A phenylalanine on a strand sat among methionines, histidines and a helical glutamate at the site studied here, on a type II toxin-antitoxin system RelE/ParE family toxin from Enterobacterales. The binder was an antibody Fv. All structures and binding outcomes were predictions, untested by experiment.

Target sequence: MACYKLTEDAREDLREIKGFSLKQFGGLVARDYLAGMRVTLQHLAEMPHMGTDEAEDLLPGVWSFPYMSHAIYYRVVTEGITVIGIIHQSRLPRRLLNRER

Starting Fv: VH: DVQLQESGPSLVKPSQTLSLTCSVTGDSIRLGFWSWIRKFPGNRLEYMGYVQINGFTYYNPSLKSRISITRDTSKNQYYLDLNSVTTEDTATYYCANMVFDYWGQGTLVTVSA VL: DIVLTQSPATLSVTPGNSVSLSCRASQSVSRRLHWYQQKSHESPRLLIKYASTLESGIPSRFRGRGRGTRFRLSINSVETEDFGMYFCQQSLSGLLTFGGGTKLEIK

Structure prediction before any mutation:
């Protein structure tokens, strides 16, 4: 089965999203947002080229996929993906350059 | 326990719009990816596209000018509209989830004058 | 588009014998190739995912192998319920594509 993994930075992004969603919208909305995120990540692991290739505009080997108010950034690996960031659509993805190092 | 069921007309005239409904029971369609696939006479399968959360879609480029896939989460249904059909659109139409472990039974749609 | 070419188009076999079906991809799909069975008047049924992983409930006489552009489905000791159509399908690209199918029929 294809799997997704998160880098430590991506885990932190997800914790921040969870925390913000809980405070702003409450537990039911936060749970649904995260559940939809997990479904989306699993589908990307199974079909990684559903996203947009960001090699020209950001980093070689990085792909992106929109989810609600966020963009998921990931690398394709042998049987899945590695998520390197989950960045709010209002922010510049240049933060990912520091993570790759 | 997840079940998908196609419904709609079995006969459509050329130049009309083919409209199908997929009714889903046993799970909510709200968070997943939901697809349409068709099988032509002669057993060729063609992936048509999907709809996902917020109504985001992907369409097979060969159908992009004619296809629309939509959903209604309150009815737990999603829909196929294929415009300007010809006899070459005669096929069995299936609804399925994205990983294709749940399929509807299929509905044959014949396009004929 | 990633084109999947299945061969042979038809394969006749006596029950009890073993067979092998081929699927070739026009470009590498890594291991993102899946096999389906479709019997008359039924929906496709997933047999094998990711080239070699047997789906739950599928008999162990089915075996998949391959990577890249060349894939095979083997059925050891074909049983009467195995006759029907077999399709490969790739999930590497967002446009999912299917092979043209192999019909497995009784000899």
């Amino acid at each position: 089965m294809a799997c997704y993994k998160l880098t430590e930075d991506a885990r932190e992004d997800l914790r921040e999203i969870k925390g913000f969603s809980l405070k702003q919208f409450g537990g039911l909305v936060a749970r649904d947002y995260l559940a939809g995120m997990r479904v989306t990540l699993q589908h990307l692991a199974e079909m990684p080229h559903m996203g947009t290739d960001e090699a020209e505009d950001l980093l070689p080997g990085v792909w992106s996929f929109p989810y609600m108010s966020h963009a998921i950034y990931y690398r394709v690996v042998t049987e899945g993906i590695t998520v390197i960031g989950i960045i709010h659509q209002s922010r510049l993805p240049r933060r990912l350059l520091n993570r790759e190092r | 326990d997840v079940q998908l069921q196609e419904s709609g007309p079995s006969l459509v005239k050329p130049s009309q719009t083919l409209s199908l409904t997929c009714s889903v029971t046993g799970d909510s369609i709200r968070l997943g990816f939901w697809s349409w696939i068709r099988k032509f006479p002669g057993n060729r399968l063609e992936y048509m596209g999907y709809v996902q959360i917020n109504g985001f879609t992907y369409y097979n480029p060969s159908l992009k000018s004619r296809i629309s896939i939509t959903r209604d989460t309150s009815k737990n249904q999603y829909y196929l509209d294929l415009n300007s059909v010809t006899t070459e659109d005669t096929a069995t139409y299936y609804c399925a989830n994205m990983v294709f472990d749940y399929w509807g039974q299929g509905t044959l749609v014949t396009v004929s004058a | 588009d990633i084109v999947l070419t299945q061969s042979p188009a038809t394969l006749s076999v006596t029950p009890g014998n073993s067979v092998s079906l081929s699927c070739r991809a026009s470009q590498s799909v890594s291991r993102r190739l899946h096999w389906y069975q479709q019997k008359s008047h039924e929906s496709p049924r997933l047999l094998i995912k990711y080239a070699s992983t047997l789906e739950s409930g599928i008999p162990s006489r089915f075996r998949g192998r391959g990577r890249g552009t060349r894939f095979r489905l083997s059925i050891n000791s074909v049983e009467t319920e195995d006759f029907g159509m077999y399709f490969c399908q790739q999930s590497l690209s967002g446009l999912l594509t299917f092979g043209g199918g192999t019909k497995l029929e009784i000899k």

Binder residues are marked VH or VL and numbered sequentially along each chain; unmarked residues belong to the target. Each variant was made from, and compared with, the best design so far, called the template.

## Variant 1

VH L31N/VL L96I changed two leucines, the first lying against A35 and G36, the second against M47. The variant was predicted to be a worse binder than the template. It could not be placed reliably on the target, so neither mutation could be singled out.

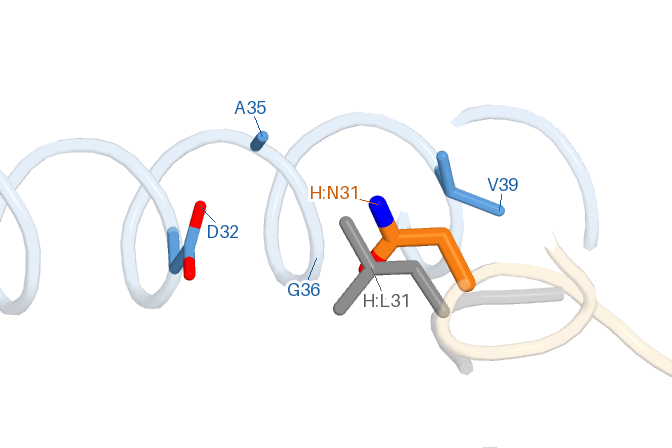
VH L31N overlaid on the template pose, with the old side chain gray, the new one orange, and target D32, A35, G36 and V39 blue. Each close-up shows one of several predicted models, with close polar atoms joined by dashes; a bond that most other predictions lack is treated as absent in the text.

## Variant 2

VH N54E/VL L92N replaced an asparagine touching M68 and a leucine that touched H49 and hydrogen-bonded to it through the backbone. Computed binding was weaker. No dependable pose emerged to explain why.

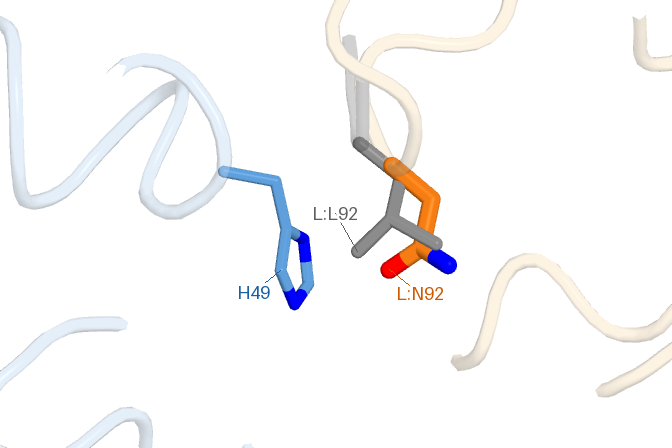
VL L92N beside H49.

## Variant 3

VL R32Y, in CDR-L1, replaced an arginine that rested on P48 and hydrogen-bonded to the backbone of A45, E46 and G80. Predicted affinity improved, and this became the template. The tyrosine kept the bonds to A45 and G80 and packed against E46 and P48, while VL L92 also reached P48. A rigid ring probably covered this patch better than a flexible, charged chain.

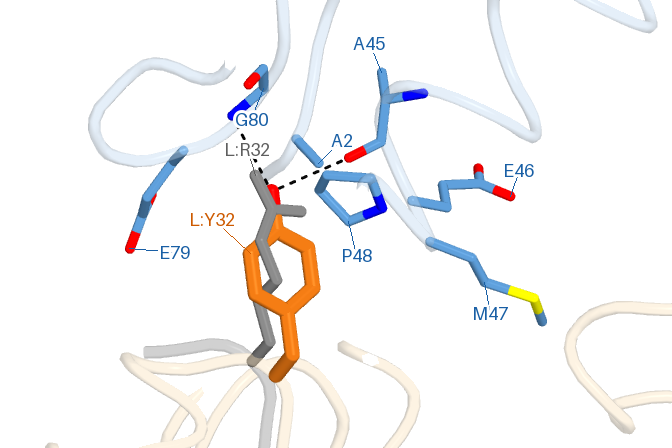
VL R32Y with A45, E46, P48 and G80.

## Variant 4

VL L92D put an acid in place of the CDR-L3 leucine contacting P48 and H49. The variant was modelled as a far worse binder, with no reliable pose. A carboxylate may have been costly to strip of water here.

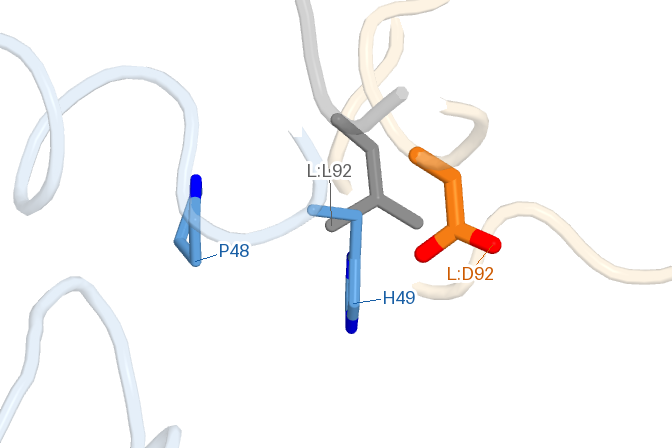
VL L92D near P48 and H49.

## Variant 5

VH Y50I/VL Y32R removed one tyrosine lying on M50 and another covering E46 and P48. Computed binding was much weaker, and the pose was uncertain. Restoring the arginine undid an earlier gain; losing the VH ring may have added to the cost, but was not tested alone.

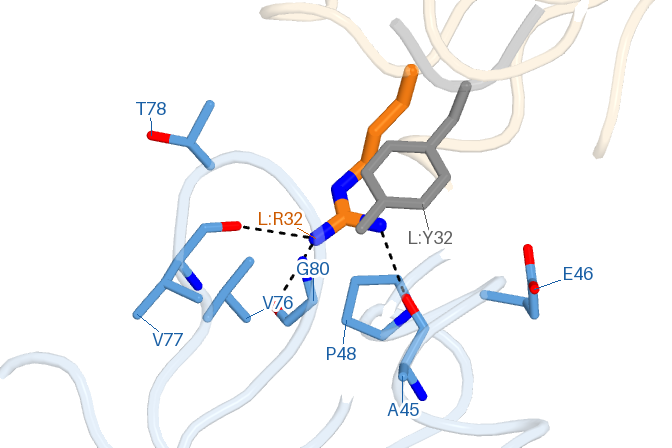
VL Y32R with A45, E46, P48 and G80.

## Variant 6

VH N54E/VL L92E introduced glutamates where the asparagine had met M68 and the leucine P48 and H49. Predicted affinity was severely compromised. No trustworthy pose was obtained, but the result was consistent with acids being unwelcome at VL 92, without excluding a cost at VH 54.

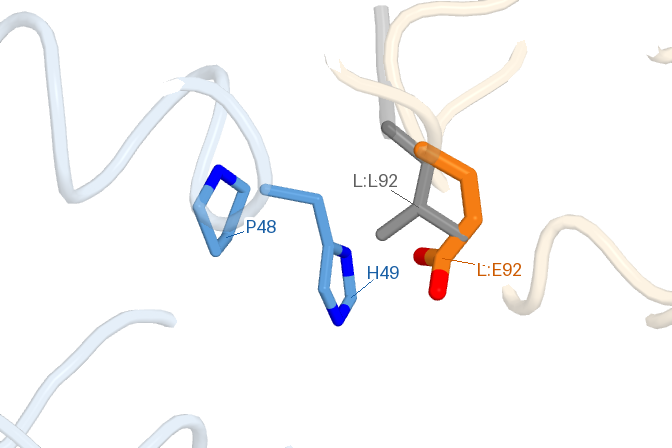
VL L92E near P48 and H49.

## Variant 7

VH Q52Y enlarged a CDR-H2 residue resting on F65. The variant was predicted to be about as good a binder as the template, which was retained. The tyrosine still touched F65 and both packed against and hydrogen-bonded to T40. However, VH F33 lost its contact with T40, so the changes may have cancelled.

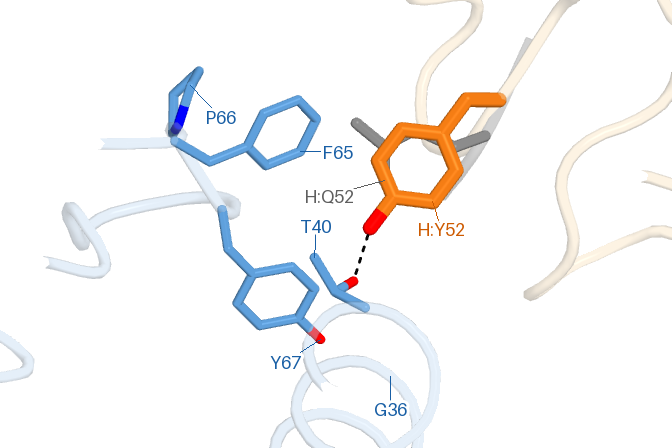
VH Q52Y with T40, F65, P66 and Y67.

## Variant 8

VH Q52Y/VH F100R again replaced the glutamine on F65, together with a CDR-H3 phenylalanine that had no stable target contact. Computed binding was much tighter, and both mutations were carried forward.

The pose shifted. VH R100 formed a salt bridge with E46, and VH Y52 hydrogen-bonded to H43 as well as T40. VH L31 reached V39, and VH Y50 gained contact with F65 and a bond to the M50 backbone. The salt bridge from VH R30 to D32 disappeared, as did the contacts of VH F33 with T40 and VH M98 with M47. Since VH Q52Y alone had been neutral, the arginine appeared to make the difference, possibly in cooperation with the tyrosine.

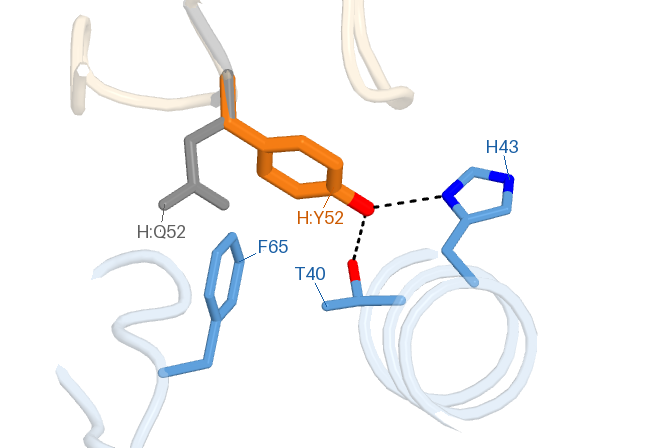
VH Q52Y with T40, H43 and F65, the earlier binder overlaid on the new pose.

## Variant 9

VH Y52K replaced the tyrosine that engaged T40, H43 and F65. Predicted affinity fell sharply, and no pose could be assigned with confidence. Lysine presumably could not reproduce the ring's packing or the placement of its hydroxyl.

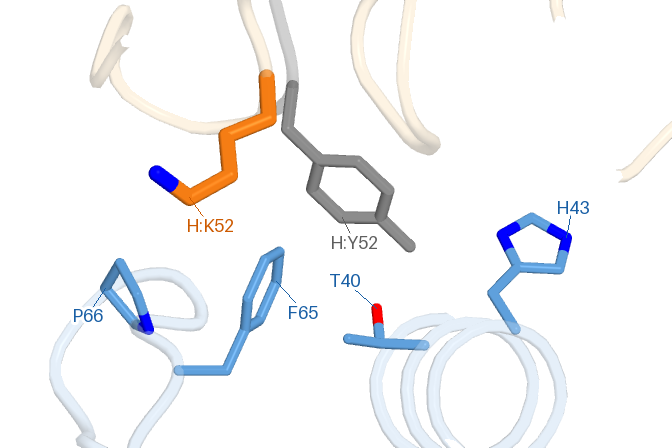
VH Y52K with T40, H43, F65 and P66.

## Variant 10

VL L92N changed a leucine that by now touched only H49. The variant was predicted to be a better binder and became the template. The asparagine only grazed H49, while VL Y50 gained packing against E46, suggesting an indirect benefit. The same mutation had been part of the weaker variant 2, but alongside VH N54E and on an earlier template; either difference could have mattered.

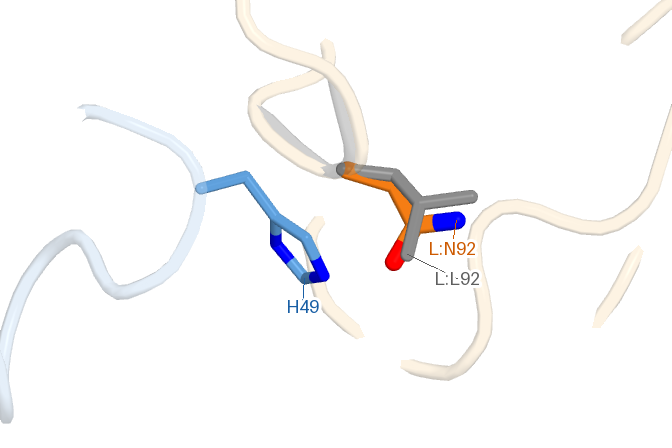
VL L92N beside H49.

## Variant 11

VH V99N placed an amide where a CDR-H3 valine lay against E46 and M47. Computed binding was essentially unaltered, and the valine stayed. The asparagine kept the M47 contact and hydrogen-bonded to E46, but VL Y50 no longer packed on that glutamate, perhaps offsetting the new bond.

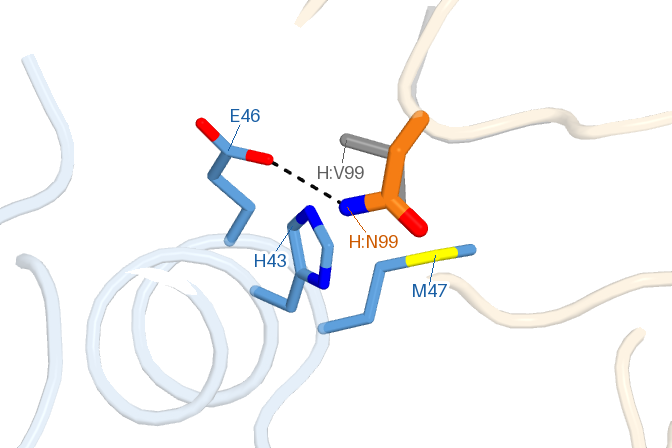
VH V99N with H43, E46 and M47.

## Variant 12

VL Y32L/VL S91Y altered a tyrosine now lying on P48, H49 and V76 and a serine whose backbone bonded to H49. Predicted affinity was greatly compromised. The leucine scarcely reached H49, whereas the new tyrosine touched M47 and H49 and bonded to the E46 backbone. VH R30 regained its salt bridge with D32, but VL L96 left M50. The added contacts apparently did not repay the lost packing, though the two mutations were not separated.

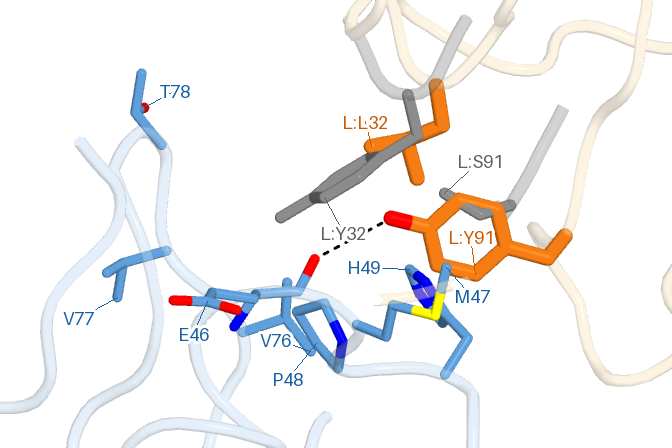
VL Y32L/VL S91Y with E46, M47, P48, H49 and V76.

## Variant 13

VH Y52F/VL Y50R removed the hydroxyl bonded to T40 and H43, and replaced a CDR-L2 tyrosine that touched A2 and E46 and bonded to the latter's backbone. The variant was modelled as a far worse binder. The phenylalanine still packed against T40 and F65, the arginine formed salt bridges with E46 and E79, and VH V99 reached H43. The lost hydrogen bonds, the lost VL ring, or both probably outweighed these gains.

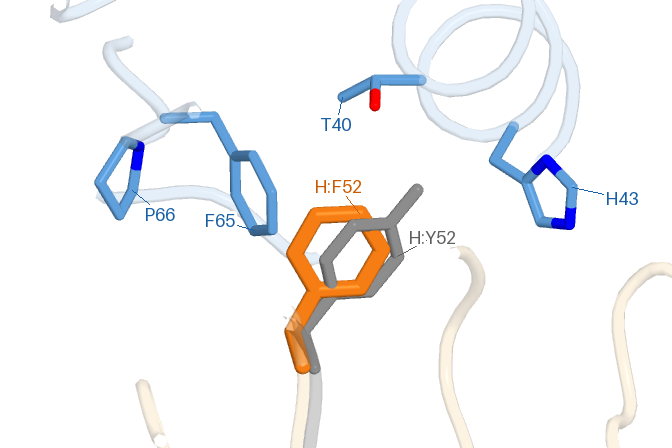
VH Y52F with T40, H43, F65 and P66.

## Variant 14

VL Y32G/VL S93I removed the ring on P48, H49 and V76 and enlarged a serine that brushed H49. Computed binding was weaker. Neither new residue held a steady contact, and VL Y50 lost its packing on E46. The missing ring was a plausible cause, although it was not isolated.

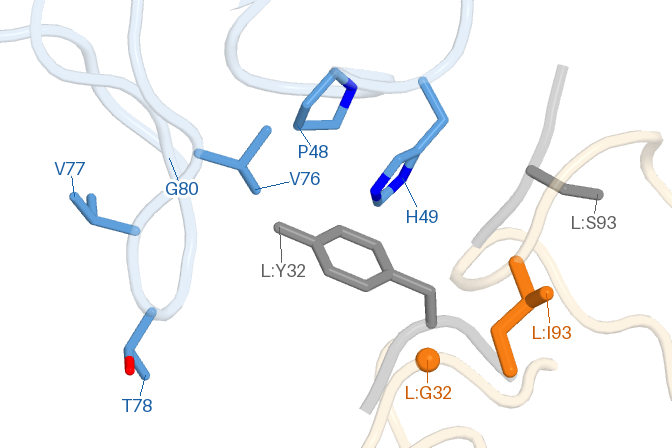
VL Y32G/VL S93I with P48, H49 and V76.

## Variant 15

VL S93A removed the hydroxyl from the CDR-L3 serine at the edge of H49. Predicted affinity was roughly conserved, and the template was kept. Alanine touched H49 just as lightly, suggesting that the hydroxyl contributed little. VL Y50 again lost its packing on E46, here without evident cost.

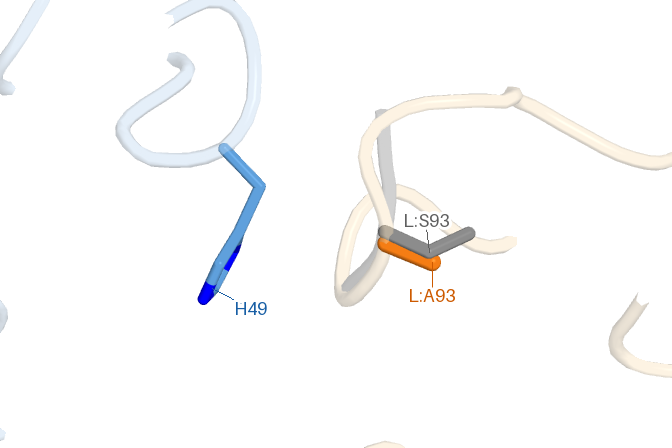
VL S93A beside H49.

## The final design and what the predictions favored

The best design was variant 10, carrying VH Q52Y/VH F100R/VL R32Y/VL L92N. It was predicted to bind far better than the starting Fv, with a confidently modelled interface.

Final Fv: VH: DVQLQESGPSLVKPSQTLSLTCSVTGDSIRLGFWSWIRKFPGNRLEYMGYVYINGFTYYNPSLKSRISITRDTSKNQYYLDLNSVTTEDTATYYCANMVRDYWGQGTLVTVSA VL: DIVLTQSPATLSVTPGNSVSLSCRASQSVSRYLHWYQQKSHESPRLLIKYASTLESGIPSRFRGRGRGTRFRLSINSVETEDFGMYFCQQSNSGLLTFGGGTKLEIK

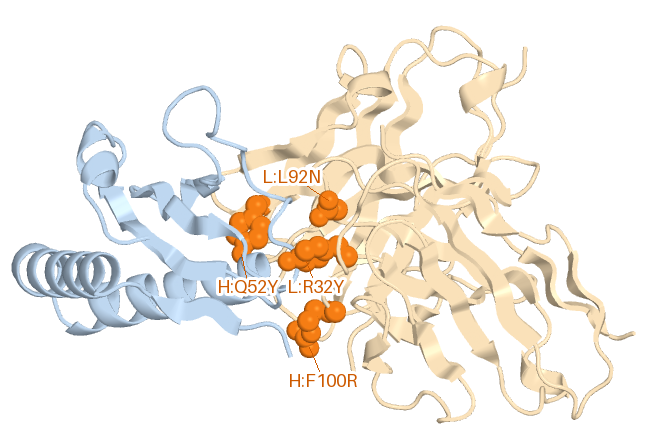
The final complex, with the target pale blue, the binder pale orange and side chains differing from the start as orange spheres.

The predictions favored aromatic side chains around F65, supplied by VH F33, VH Y50, VH Y52 and VH F56. At VH 52, tyrosine offered both a ring and a hydroxyl for T40 and H43. Aliphatic residues surrounded this core: VH L31 on G36 and V39, VH I53 on Y67 and M68, VH V99 on E46 and M47, and VL L96 on M50. VH N54 bonded to the M68 backbone. Arginine was favored at VH 100 alongside VH Y52, although its salt bridge with E46 was not among the final contacts.

In VL, the models preferred tyrosine at 32, over P48, H49 and V76, and retained tyrosine at 50, against A2 and E46. Neutral asparagine suited VL 92 in the later pose, while VL 93 tolerated alanine and VH 99 asparagine. The predictions argued against an acid at VL 92, lysine at VH 52 and, on evidence mostly from paired mutations, giving up interface tyrosines, even in exchange for new salt bridges.